# Side-chain changes in a minibinder against a DUF4440 protein

The target was a DUF4440 domain-containing protein from Actinomycetes, possibly a single domain of a longer chain. Its binding site combined loops with parts of several strands and helices. The binder was a helical miniprotein of 75 residues.

Target sequence: MVKNQLPDAPTEAVEQIEALFEEIYAAWADNDADAFVASYRDDATVVMPGVYHRNKEEIRASMAAGFRGPLKGSRAVDEPMGIRVLGNGTAIVASKAGILMAGESELPAGREVIATWVLVREDGNWFVASYANAPAH

Starting binder: SNLTGAQKRALVYYKDMIDKYLDLLKKEIKEDPNSKELIKEYKDSKKLFKKLIKGYKKGDPAGARELFKFFMPGV

This is the structural model for those sequences.
């Protein structure tokens, strides 16, 4: 039986999702807003205290503005606590994350957030459908 | 106070990040003191963010929205 056209196994999905996160945060480290949102759906949303971005372009514009100002030279750290691959091409990732400003090697405790990512698989690729976070404290 | 607890925490986060960004620009200017672009960026940024922080501290909700235009959500 030929296996090369079948749906991805759960282990493969986890590896693809981890690679997606590596790409997103490499784009952050490059301060490249276009690359950061490359794997976001056009209708992706971001929700946080005081913030609601309704689509990919709003997310991109927000990142671009940050990279021209206080996020200049910043990186993000993101430590997934769990990756749940659901049936029908959906995954939910819970993670602990934060922003490292230029010159910082450790995340200050006061900047830690906890986040949920909703990812969807379309045409063999994973995309960010939604992201939400809140302060860890 | 006019600020919620969440707004106070956001102000602390953004002020800390703004201060570090301004310190980065000061360091870059020290290493290239003839760069008119860096000097203008520093002066414009310092003026803008001082105004936005001042408005935010007075409880003006527009101040928070203006600050968020510059940041990835990581409050």
């Amino acid at each position: 039986m030929v296996k090369n056209q079948l749906p991805d196994a759960p282990t493969e999905a986890v590896e693809q999702i981890e690679a997606l996160f590596e790409e997103i945060y490499a784009a952050w480290a490059d301060n490249d807003a276009d690359a950061f949102v490359a794997s976001y759906r056009d209708d992706a949303t971001v929700v946080m205290p005081g913030v609601y971005h309704r689509n990919k372009e709003e997310i991109r514009a927000s990142m671009a503005a940050g990279f021209r100002g206080p996020l200049k030279g910043s990186r993000a750290v993101d430590e997934p606590m769990g990756i749940r691959v659901l049936g029908n091409g959906t995954a939910i990732v819970a993670s602990k994350a934060g922003i490292l400003m230029a010159g910082e090697s450790e995340l200050p405790a006061g900047r830690e957030v906890i986040a949920t990512w909703v990812l969807v698989r379309e045409d063999g690729n994973w995309f960010v459908a939604s992201y939400a976070n809140a302060p860890a404290h | 106070s006019n600020l919620t607890g969440a707004q106070k925490r956001a102000l602390v986060y953004y002020k800390d990040m703004i201060d570090k960004y301004l310190d980065l620009l000061k360091k870059e200017i020290k290493e290239d003191p003839n760069s008119k672009e860096l000097i203008k960026e520093y002066k414009d940024s310092k003026k803008l963010f001082k105004k936005l922080i001042k408005g935010y501290k007075k409880g003006d909700p527009a101040g928070a929205r203006e600050l968020f235009k510059f940041f990835m959500p990581g409050v």

All structures and outcomes were computed by a model, so experiments might show different effects on binding.

At the start, the binder's first helix lay against target loop residues including Met101, Gly110 and Arg111. Binder Tyr21, Phe49, Phe70 and Phe71 gathered around target Pro70, while binder Asp16 and Glu28 formed salt bridges with target Arg111 and Lys72, respectively. Each mutant carried one change in the binder and was made from, and compared with, the best design so far.

Mutant 1. Phe71Ile scored about level with the starting design and was not kept. In the third helix, phenylalanine had rested against target Pro70, whereas isoleucine only grazed it. That ring contact apparently contributed little.

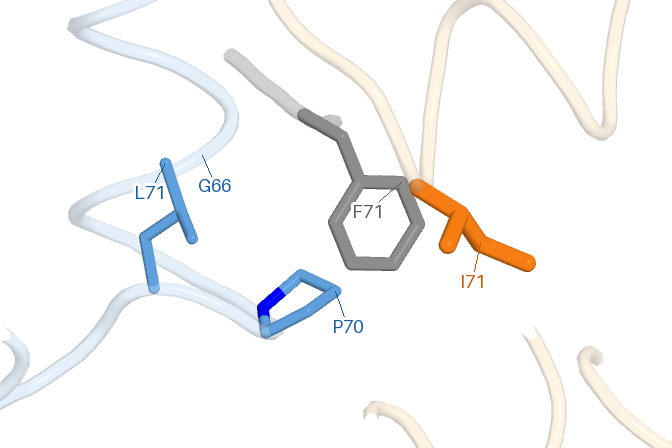
Phe71Ile is shown with the old side chain in gray, the new one in orange, and target Gly66, Pro70 and Leu71 in blue. Throughout, dashed lines are the polar contacts of just the one model drawn; only those that persist from model to model count as bonds in the text.

Mutant 2. Leu25Asp was predicted to be harmful. The leucine, in the first helix, had no lasting contact with the target, yet the mutant could not be placed reliably. Leucine may have supported the binder's own fold, a role poorly suited to a charged residue.

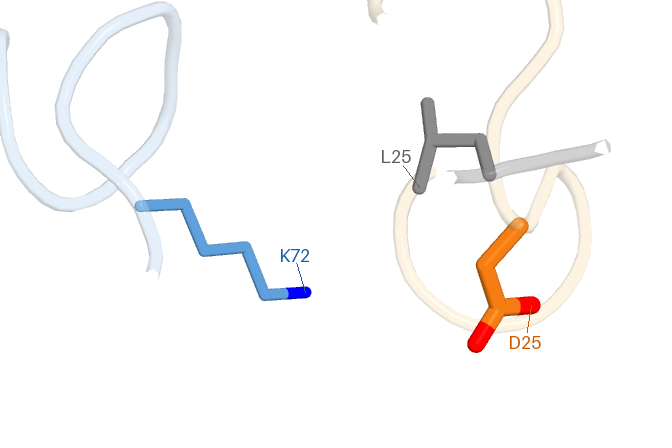
Leu25Asp is shown with target Lys72.

Mutant 3. Phe49Leu left predicted affinity about the same, and phenylalanine was retained. Leucine gave up this second-helix position's contact with target Pro70, suggesting that the contact was dispensable.

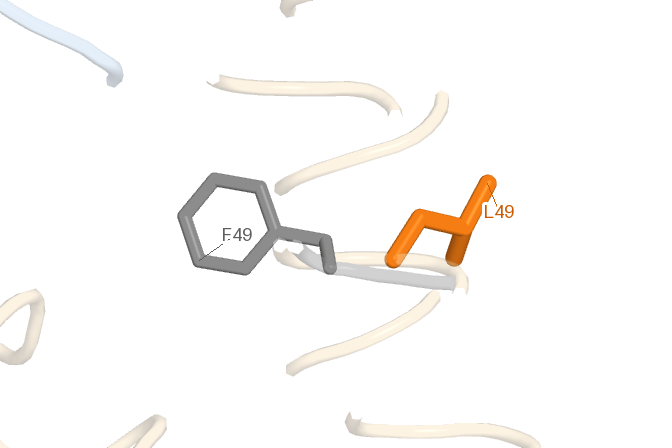
Phe49Leu is shown with the old binder laid onto the new pose and no target residue near enough to draw.

Mutant 4. Lys20Ala was predicted to be harmless but offered no gain. Lysine had reached from the first helix to target Met101 and Glu104, and alanine touched only Met101. Elsewhere, binder Arg9 met target His137, while binder Glu28 lost its salt bridge and Phe49 its contact. These shifts may have balanced out.

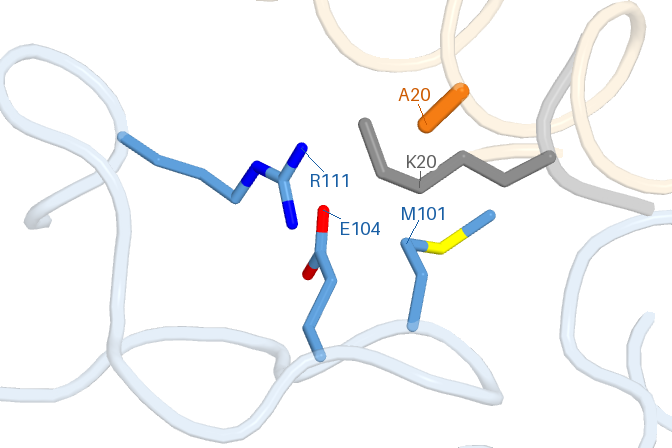
Lys20Ala is shown beside target Met101, Glu104 and Arg111.

Mutant 5. Phe68Tyr scored far above the starting design and became the best design so far. In the third helix, phenylalanine had touched target Val51. Tyrosine instead lay against target Met48, Pro49 and Pro135 and hydrogen-bonded to Asn133. Binder Leu24 also gained contact with target Ala102, and binder Phe71 with target Met101. The added hydroxyl probably anchored the ring among nonpolar neighbors and helped the binder settle differently.

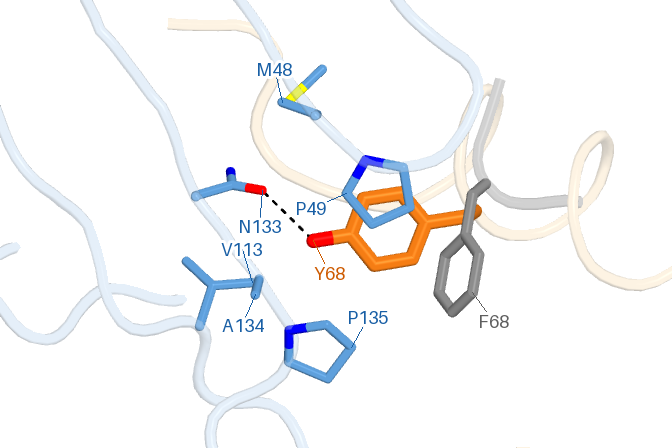
Phe68Tyr is shown among target Met48, Pro49, Asn133 and Pro135, with the old binder laid onto the new pose.

Mutant 6. With Glu41Gln, predicted affinity rose, and the change was carried forward alongside Tyr68. In the second helix, glutamate's salt bridge to target Lys72 gave way to a hydrogen bond with the backbone of target Arg68. A neutral amide can donate hydrogen bonds and costs less to remove from water than a carboxylate, which may explain the advantage.

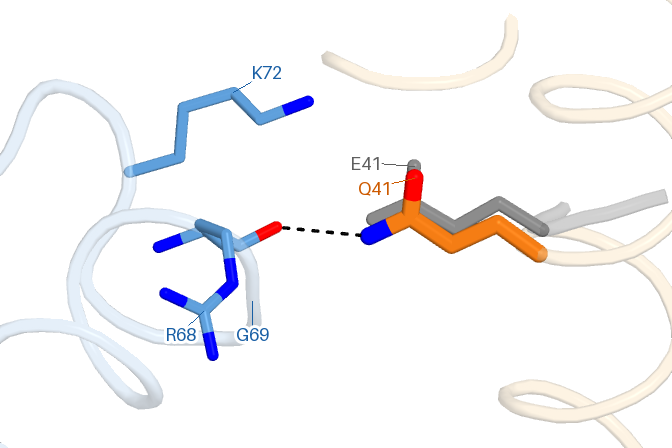
Glu41Gln is shown near target Arg68, Gly69 and Lys72.

Mutant 7. Met72Leu scored below the best design so far. In that design, methionine in the binder's terminal loop spanned target Arg111 and Val113. Leucine reached only Val113, and binder Asp16 lost its salt bridge to target Arg111, although binder Lys20 also escaped that arginine's like charge. The shorter, branched side chain probably fitted less well.

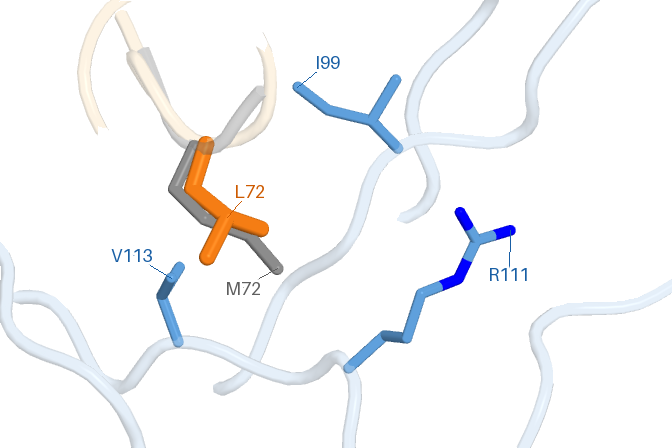
Met72Leu is shown with target Ile99, Arg111 and Val113.

Mutant 8. Glu28Trp was predicted to be very harmful. Tryptophan leaned on target Lys72 from the first helix but could not replace glutamate's salt bridge. Binder Met17 also parted from target Met101, and binder Leu24 from target Lys72. Separating the like charges of binder Asp16 and target Glu104 apparently did not compensate.

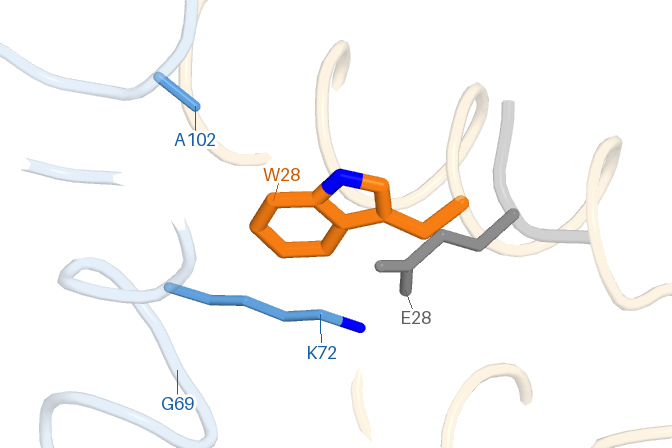
Glu28Trp is shown beside target Gly69, Lys72 and Ala102.

Mutant 9. Phe70Ala made little difference to predicted affinity and was not adopted. The third-helix ring had lain against target Pro70, while alanine merely brushed target Pro70 and Leu71. Once again, a single phenylalanine near this proline seemed expendable.

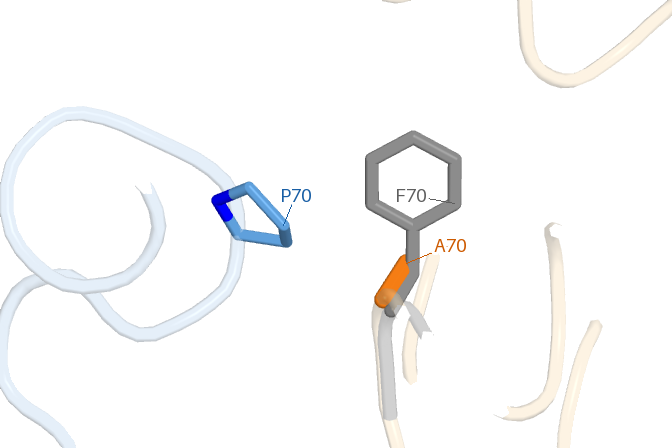
Phe70Ala is shown with target Pro70.

Mutant 10. With Gln41Arg, predicted affinity fell sharply. Arginine preserved the hydrogen bond to the backbone of target Arg68 but brought a positive charge close to target Lys72. Repulsion, perhaps compounded by greater size, was the likely cause.

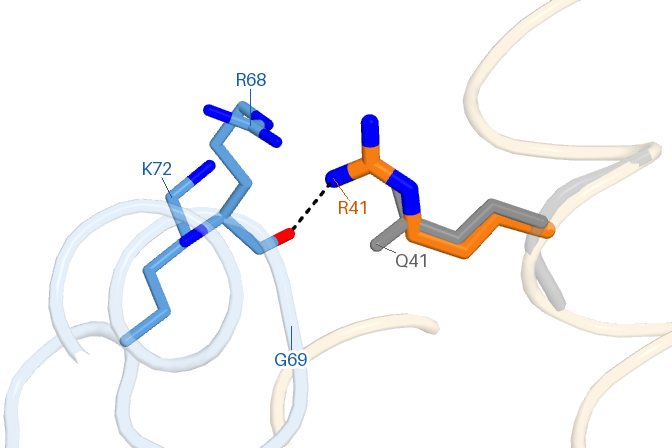
Gln41Arg is shown near target Arg68, Gly69 and Lys72.

Mutant 11. Lys69Ile scored below the best design so far. Both side chains touched target Val51 from the third helix, so the contacts did not explain the loss.

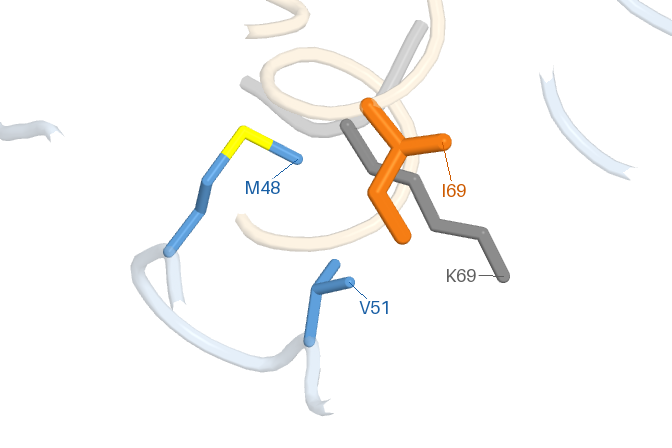
Lys69Ile is shown beside target Met48 and Val51.

Mutant 12. Met72Phe was predicted to be strongly harmful. The ring kept target Val113 but exchanged target Arg111 for Met48 and Ile99. Neighboring binder Pro73 lost its own contact with target Ile99 and gained backbone hydrogen bonds to target His53 and Ser62. The rigid ring seemingly forced a loop rearrangement that cost more than the new contacts returned.

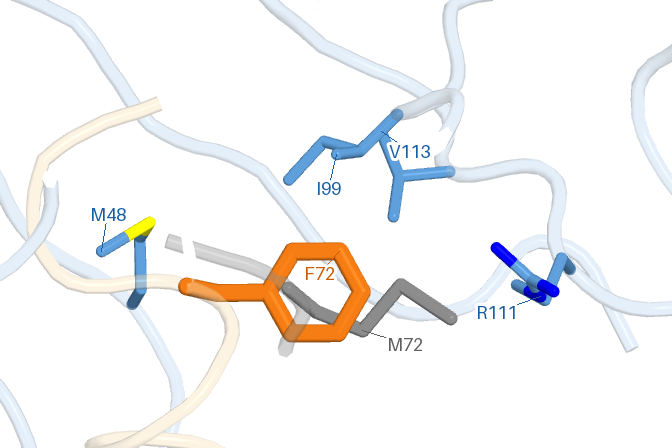
Met72Phe is shown among target Met48, Ile99, Arg111 and Val113.

Mutant 13. Val75Phe lowered predicted affinity. The binder's last residue had nestled among target Trp28, Phe36, Trp117 and Tyr131. Phenylalanine kept a backbone hydrogen bond to target Tyr40 but, of that aromatic cluster, touched only Trp28. It was probably too large for the space that valine occupied.

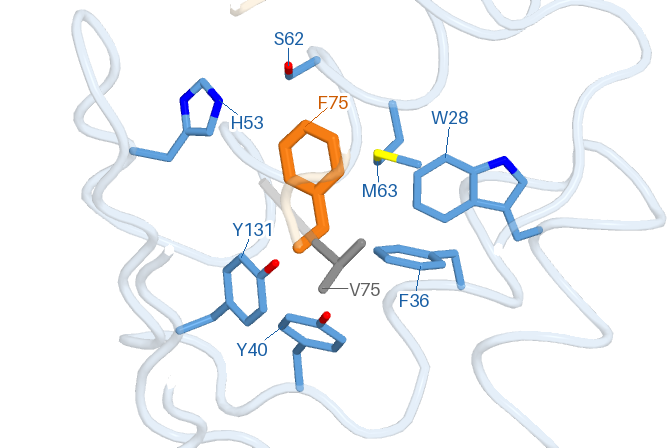
Val75Phe is shown with target Trp28, Phe36, Tyr40 and Tyr131.

Mutant 14. Glu28Asp was predicted to be harmful. Both acids formed a salt bridge with target Lys72, leaving no obvious explanation in the contacts. Glutamate's longer reach or its greater preference for helices may have mattered.

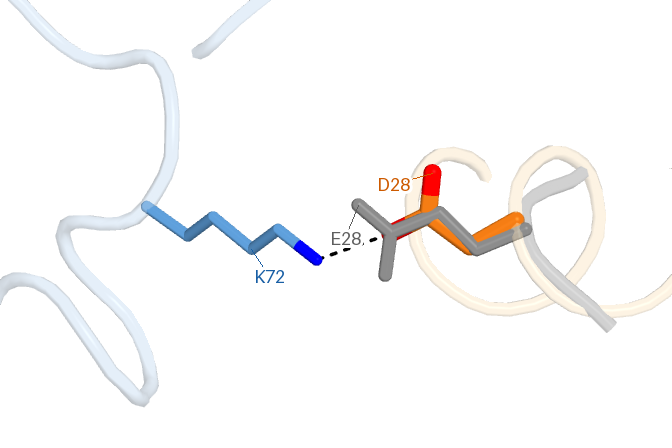
Glu28Asp is shown beside target Lys72.

Mutant 15. Gln41Trp scored far below the best design so far. Glutamine had bonded to the backbone of target Arg68, whereas tryptophan yielded no dependable model of the complex. Together with the arginine result, this suggested that large side chains suited the position poorly.

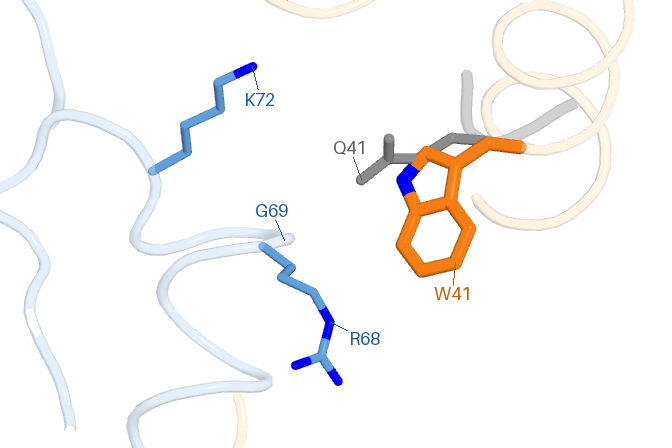
Gln41Trp is shown near target Arg68, Gly69 and Lys72.

Mutant 16. With Leu25His, predicted affinity fell steeply. Leucine had only skimmed target Lys72, and the mutant's placement was uncertain. As with aspartate, a more polar residue with less preference for helices may have disturbed the binder itself.

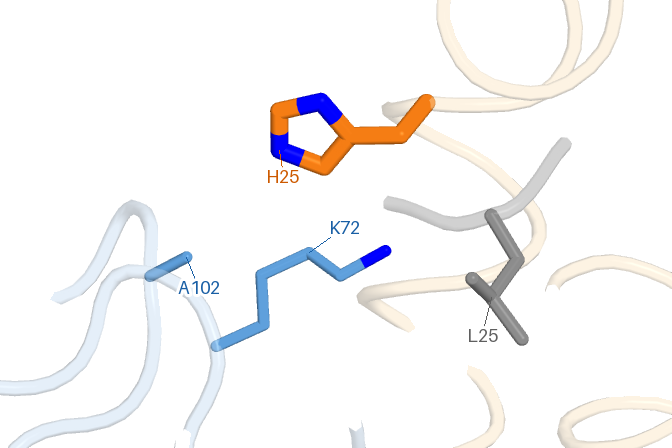
Leu25His is shown with target Lys72 and Ala102, the mutant laid onto the earlier design's pose.

Mutant 17. Tyr13Val was predicted to be helpful and joined Tyr68 and Gln41 in the best design so far. Valine maintained tyrosine's contacts with target Gly110 and Arg111. One turn along the first helix, binder Met17 gained target Ile99, while binder Phe71 lost target Met101. The smaller side chain may have let this helix sit more snugly.

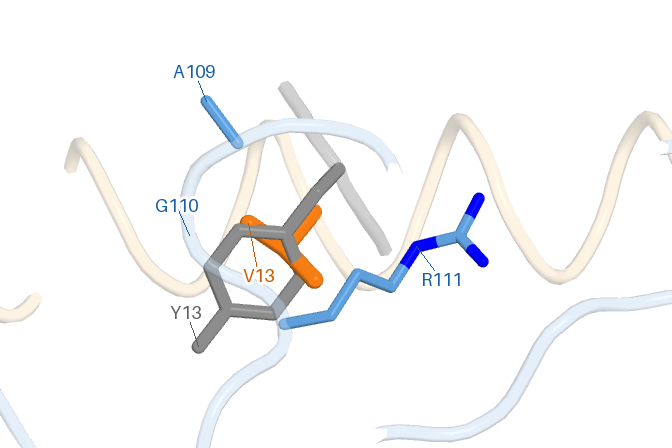
Tyr13Val is shown beside target Ala109, Gly110 and Arg111.

Mutant 18. Pro73Gly scored about the same as the best design so far and was not kept. Proline had pressed against target Trp28 and Ile99, whereas glycine scarcely reached target Met48. Binder Val75 lost target Phe36, but binder Met72 gained a backbone hydrogen bond to target Asn133. The more flexible loop may have traded packing for hydrogen bonding.

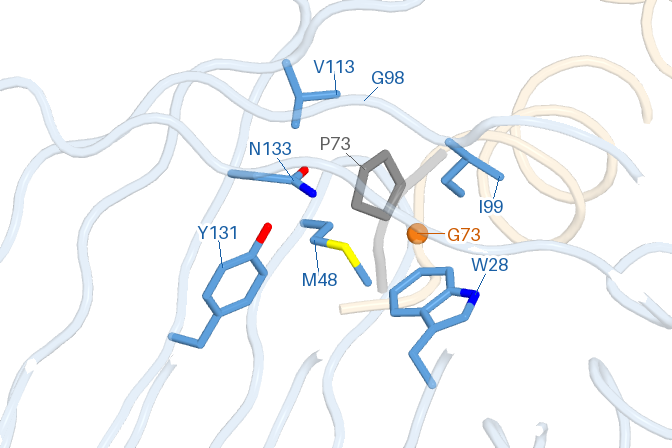
Pro73Gly is shown among target Trp28, Met48, Ile99 and Asn133.

The best design overall was mutant 17, which combined Tyr13Val, Glu41Gln and Phe68Tyr and scored far above the start.

Final binder: SNLTGAQKRALVVYKDMIDKYLDLLKKEIKEDPNSKELIKQYKDSKKLFKKLIKGYKKGDPAGARELYKFFMPGV

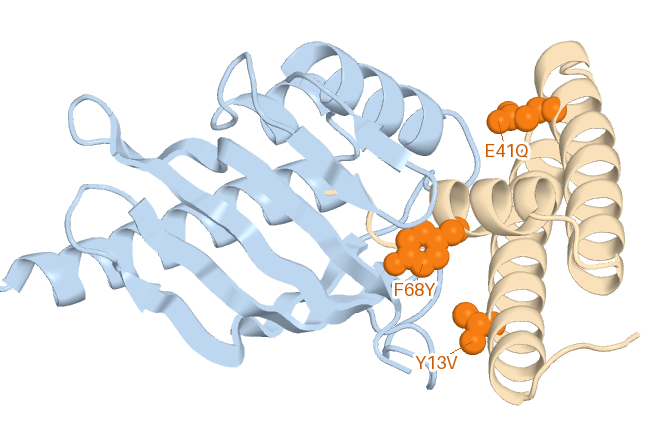
The final complex is shown with the target in pale blue, the binder in pale orange, and the side chains that differ from the start as orange spheres.

Against this target, the predictions favored tyrosine at binder position 68, packing among target Met48, Pro49 and Pro135 and bonding to Asn133. They preferred neutral glutamine at 41 for the backbone of target Arg68, glutamate at 28 for target Lys72, and compact valine at 13 against target Gly110 and Arg111. In the terminal loop, flexible methionine at 72 suited target Val113, and small valine at 75 suited target Phe36. Binder Leu25 and Lys69 were best retained, whereas the phenylalanines around target Pro70 tolerated smaller residues one at a time. The predictions argued against large rings at 28, 41, 72 and 75, positive charge at 41, shorter replacements at 28 and 72, and polar residues at 25.